# A nanobody interface on a Caldivirga Rossmann fold protein

An isoleucine near the end of a helix presents its branched, nonpolar side chain at this site on the target, a Rossmann fold nucleotide-binding protein-like protein from Caldivirga. The binder is a 113-residue nanobody (VHH). All structures and outcomes here are computational predictions, untested in the laboratory.

Target sequence: MQVAIAAHSGEYRDEHVKAVKDVIDGLTQCKPTILLGGYWGLMRVVADEAISRGLRVVLILPIENENIEAPKDAVIVRTGMEFRERSVVLVRSSDSLIAIGGAVGTIMEALLAYAMGKPTIVLKGTGFPTDRLELAFPDYVDDRRTSRILYVTNPREAGKLACISSGIQVKEQG

Starting nanobody: QVQLQESGGGLVQAGGSLRLSCAASGNVSSIRTTGWYRQAPGKEREFVAAINRSGSAVYADSVKGRFTISRDNAKNTVYLQMNSLKPEDTAVYYCASNLPTYWGQGTQVTVSS

Numbering runs sequentially along each chain and follows no antibody scheme. At the start, binder V58 rests against that isoleucine, target I164, and against K160, which also hydrogen-bonds with the backbone of binder Y59. In the framework, F47 lies on target E157 and L161, and D61 forms salt bridges with target R156 and K160. R32 in CDR1 contacts the target loop from S166 to I168, and P100 in CDR3 touches target L150.

Each step is compared with the parent sequence, meaning the best design up to that point.

## CDR3 and the target strand

Step 1 combines P100M and T101Y and is predicted to boost binding. Unlike proline, methionine has a backbone NH, and M100 makes a backbone hydrogen bond to target R148 while lying against R148 and L150. Where T101 only grazed the target, Y101 meets Y140, S147 and V170 and hydrogen-bonds to the R145 backbone. Binder T33 and L99 also gain contacts. Both changes carry forward, though their contributions cannot be separated.

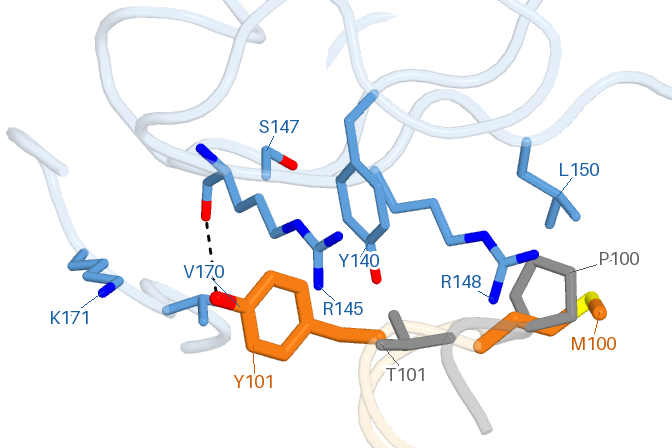
P100M and T101Y, with old side chains in gray and new ones in orange, beside target residues in blue, including Y140, R148 and L150. Dashes in these pictures mark polar contacts in a single prediction; the text counts only contacts that most of the models share.

Step 2, M100S with Y101S, leaves predicted binding about the same. S100 keeps the backbone bond to target R148 and the contact with L150. S101 trades the tyrosine's contacts for a backbone bond to target Y140. Backbone bonding may do much of the work here, or one change may offset the other. The parent sequence stays.

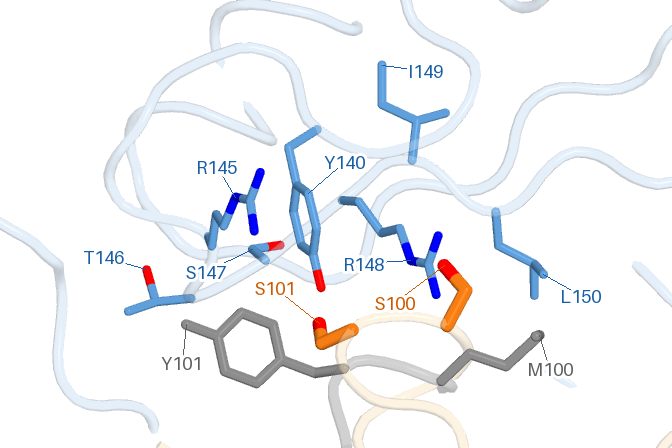
M100S and Y101S beside target Y140, R148 and L150.

Step 3, M100T, is expected to give a stronger binder. Threonine gives up methionine's packing against target R148 but retains the backbone bond and the L150 contact. Binder L99 now reaches target I121 and L150, and binder N52 reaches I164, suggesting that the shorter side chain lets the nanobody settle closer. T100 is kept.

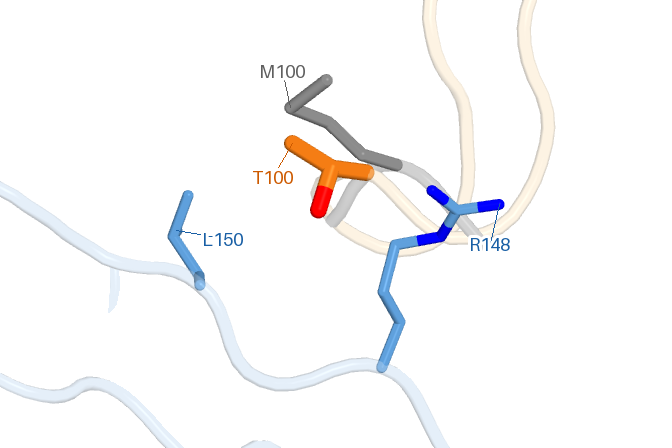
M100T beside target R148 and L150.

## The helix end and neighboring loops

Step 4 pairs N52I with N98F and is predicted to diminish binding sharply. In the parent sequence, these asparagines lie against target I164 and I168, respectively. The variant cannot be placed reliably. Crowding is plausible despite the nonpolar partners, but neither change is isolated.

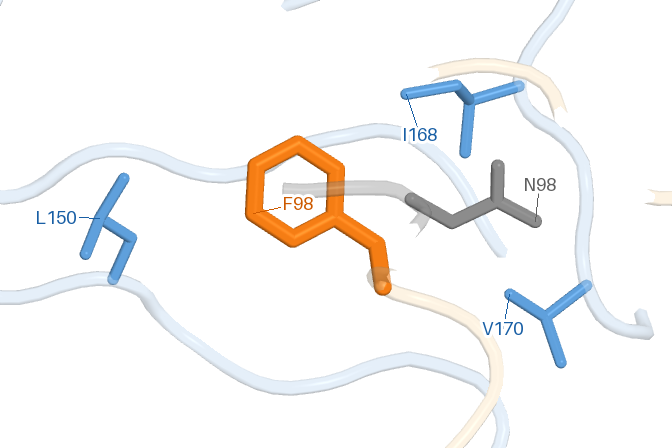
N98F near target L150, I168 and V170, with the variant overlaid on the earlier design's pose.

Step 5, the reversion Y101T, is expected to yield a weaker binder. Threonine makes a backbone bond to target R148 but loses the ring's packing and the bond to R145. Binder L99 also slips off target I121 and I164. With T100 present, tyrosine appears to help seat the loop.

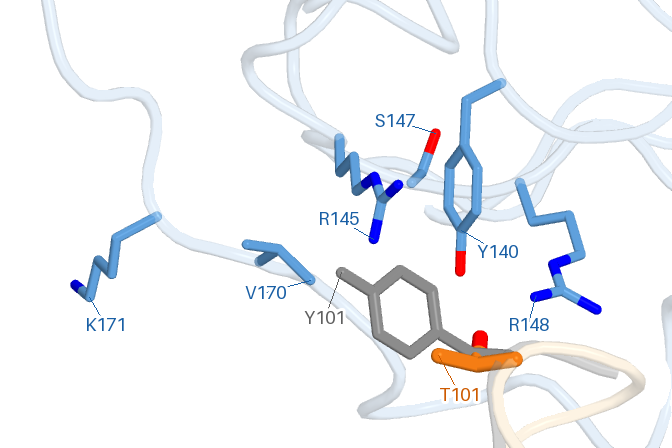
Y101T among target Y140, R145, R148 and V170.

In step 6, T33I and A50T together are predicted to diminish binding greatly. Beforehand, T33 sits against target I164 and I168, and A50 just brushes L161 and I164. No dependable pose emerges afterward. Both changes add bulk facing the helix, where room may be scarce.

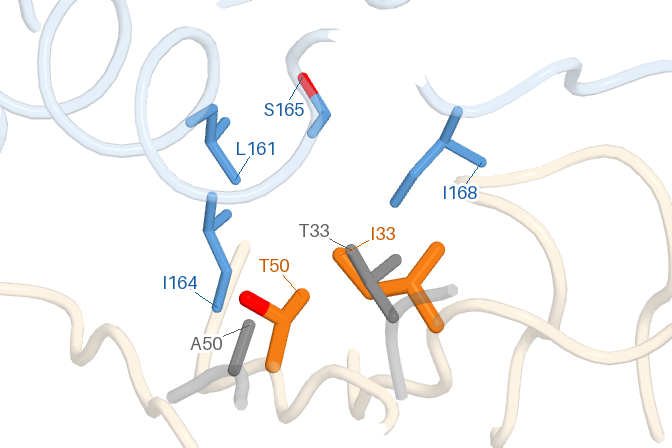
T33I and A50T near target L161, I164 and I168.

Step 7 makes N52R, and the result is expected to be a much weaker binder. Arginine keeps the contact with target I164 and adds hydrogen bonds to the backbones of I164 and S166. However, binder L99 loses target I121, L161 and S165. The new bonds seem to come at the cost of more valuable packing.

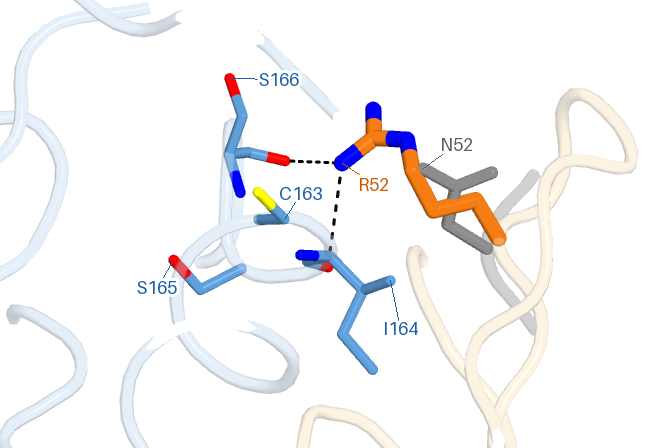
N52R beside target C163, I164, S165 and S166.

Step 8, S30I with Y101T, is predicted to diminish binding. Binder position 30 has no lasting target contact with either residue. T101 only skims target Y140 and R148, and binder L99 again loses I121 and I164. Given step 5, removing the tyrosine could account for the result.

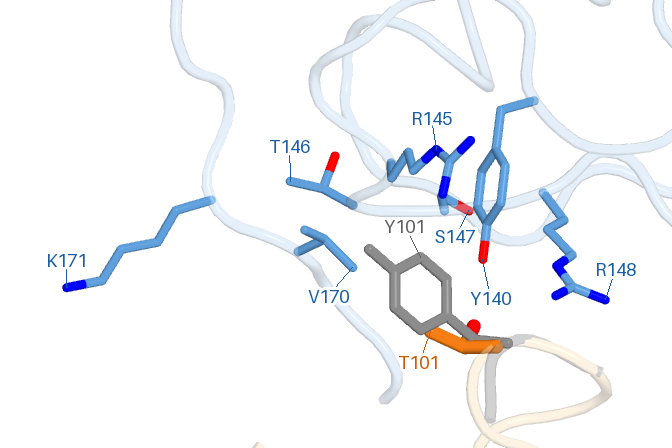
Y101T near target Y140, R145, S147 and R148.

## The nonpolar patch between strands and helix

Step 9 introduces S56H and L99E, giving what is expected to be a far weaker binder. In the parent sequence, still that of step 3, S56 grazes target I164, while L99 nestles among target I121, L150, L161, I164, S165 and I168. The variant has no reliable placement. Burying a carboxylate in such oily surroundings is probably costly, although S56H may contribute.

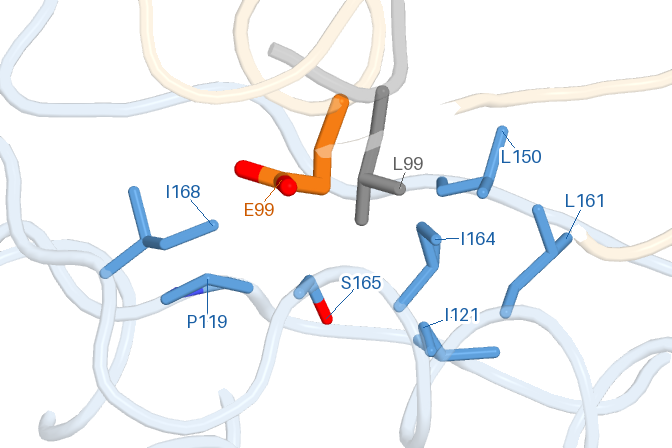
L99E among target I121, L150, L161, I164 and I168.

Step 10, L99F with T100I, is predicted to diminish binding. Relative to leucine, F99 picks up target P119, T120 and V170 but leaves L161, I164 and I168. I100 touches target R148 and L150 without the backbone bond. Binder R32, T33 and N98 lose contacts, and binder E44 approaches the similarly charged target E134. Together, the larger side chains appear to shift the nanobody.

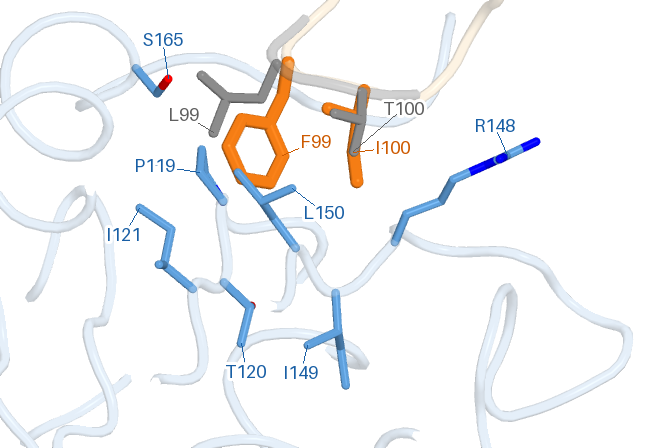
L99F and T100I beside target P119, I121, R148 and L150.

With L99F and Y102H, the step 11 variant is expected to be a much weaker binder. F99 again gains target P119 and lacks leucine's contacts with L161 and I164, this time also missing I121. H102 loses a faint contact with target V170, and binder Y101 lets go of target Y140 and R145. Both phenylalanine variants suggest a poor fit for the ring, though neither tests it alone.

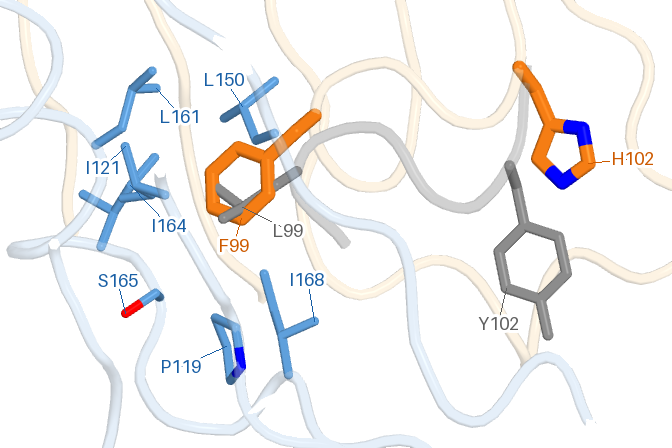
L99F and Y102H, shown with target P119, L150, S165 and I168.

Step 12, N52Q, is predicted to diminish binding. Glutamine still touches target I164, but binder L99 loses I121, L161 and S165, just as with N52R. Even one extra methylene at position 52 seems enough to disturb CDR3 packing.

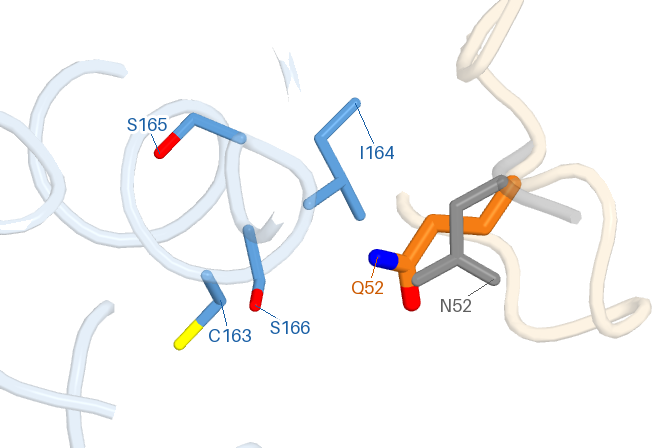
N52Q beside target C163, I164, S165 and S166.

Step 13, L99K, is expected to produce a far weaker binder. Leucine's nonpolar contacts give way to a complex that cannot be modelled with confidence. Alongside step 9, this suggests that the patch tolerates neither sign of charge.

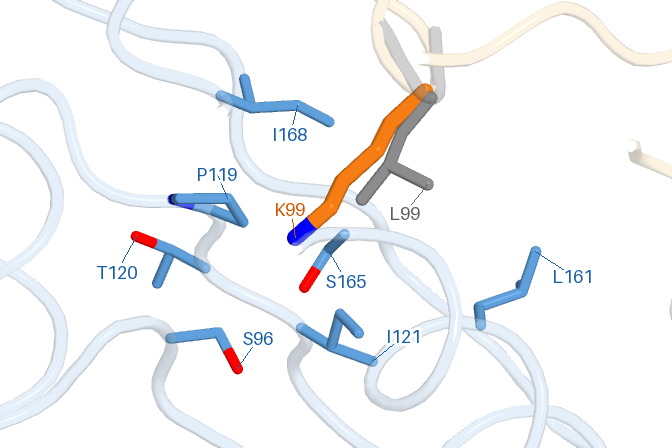
L99K near target I121, L161 and I168, with the variant overlaid on the earlier design's pose.

## CDR2 and the edges of the site

In step 14, V58I and Y102R are predicted to diminish binding substantially. I58 adds target L161 to valine's contacts with K160 and I164, while R102 finds no steady partner in place of V170. Binder L99 loses target I121, L150 and L161. That loss may outweigh the added contact, but which change causes it is unresolved.

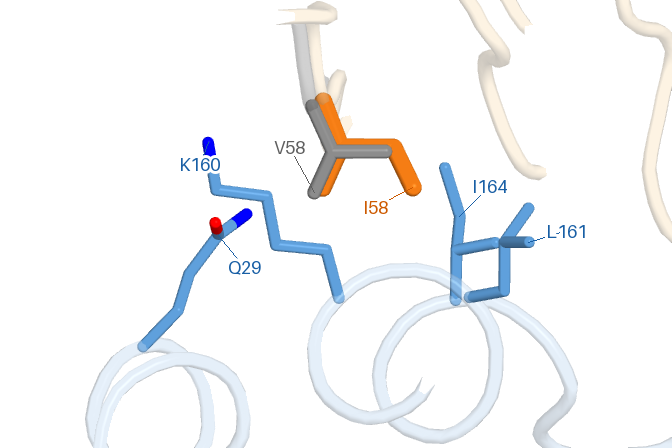
V58I beside target Q29, K160, L161 and I164.

Step 15 combines Y59M and Y101R into what is expected to be a much weaker binder. M59 preserves the backbone bond to target K160, but R101 retains only V170 among the tyrosine's target partners. Binder L99 loses target I121, L161 and I164, and binder E44 nears target E134. Arginine may be unwelcome beside target R145 and R148, although its effect is not isolated.

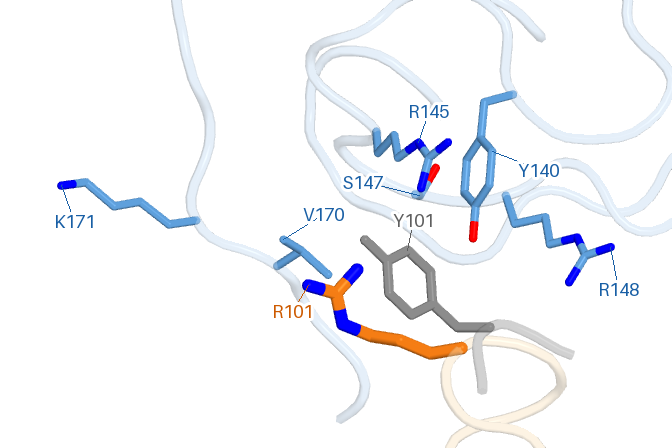
Y101R among target Y140, R145, R148 and V170.

Step 16, S54A with S56L, is predicted to boost binding. Binder position 54 makes no steady contact before or after. Where S56 merely grazed target I164, L56 lies against target Q29, C163 and I164. Covering this largely nonpolar helix end is a plausible source of the gain, but the changes are only tested together. Both enter the parent sequence.

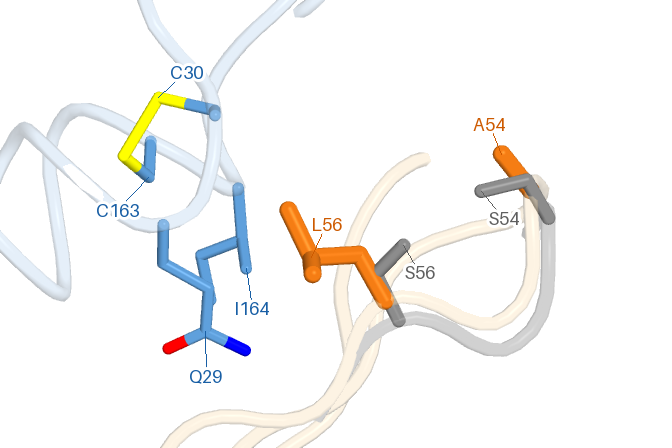
S54A and S56L, shown with target Q29, C30, C163 and I164.

Step 17, L56Y, is expected to give a weaker binder. Tyrosine touches target Q29, C163 and I164 just as leucine does, so the contacts do not explain the difference. L56 stays.

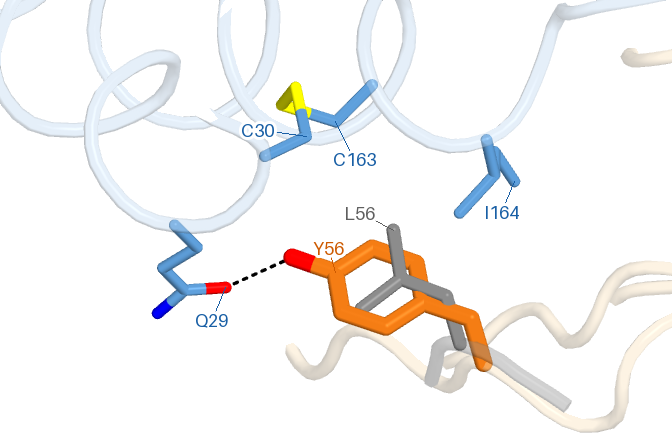
L56Y beside target Q29, C30, C163 and I164.

## The whole interface

The best design comes from step 16 and carries S54A, S56L, P100T and T101Y. Its interface is modelled with confidence, and it is expected to be a much stronger binder than the starting nanobody.

Final sequence: QVQLQESGGGLVQAGGSLRLSCAASGNVSSIRTTGWYRQAPGKEREFVAAINRAGLAVYADSVKGRFTISRDNAKNTVYLQMNSLKPEDTAVYYCASNLTYYWGQGTQVTVSS

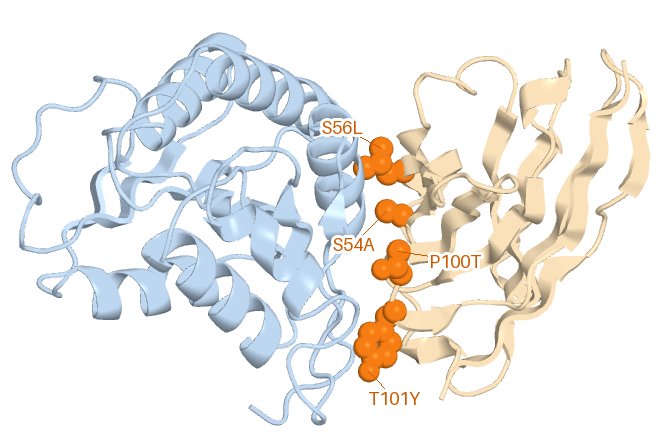
The final complex, with the target in pale blue, the binder in pale orange and side chains that differ from the start as orange spheres.

The predictions favor leucine at binder position 99, spanning the target's strand residues I121 and L150 and helix residues L161 and I164. Beside it, they favor a compact threonine at 100 with its backbone bonded to target R148, and tyrosine at 101 reaching target Y140 and R145. Paired serines do about as well as M100 with Y101, so the ring may not be essential in every setting. At binder position 56, leucine, introduced together with A54, suits the helix end better than tyrosine.

Binder N52 is preferred to longer residues against target I164. The modest side chains of T33, A50, V58 and N98 are reasonable to retain, although each is only changed as part of a pair. Binder R32, F47 and D61 supply loop contacts, helix packing and salt bridges, and are never varied.

The predictions disfavor charge at position 99, probably an aromatic ring there too, and threonine or probably arginine in place of Y101. Above all, they disfavor changes that gain a local contact while drawing L99 off its nonpolar patch.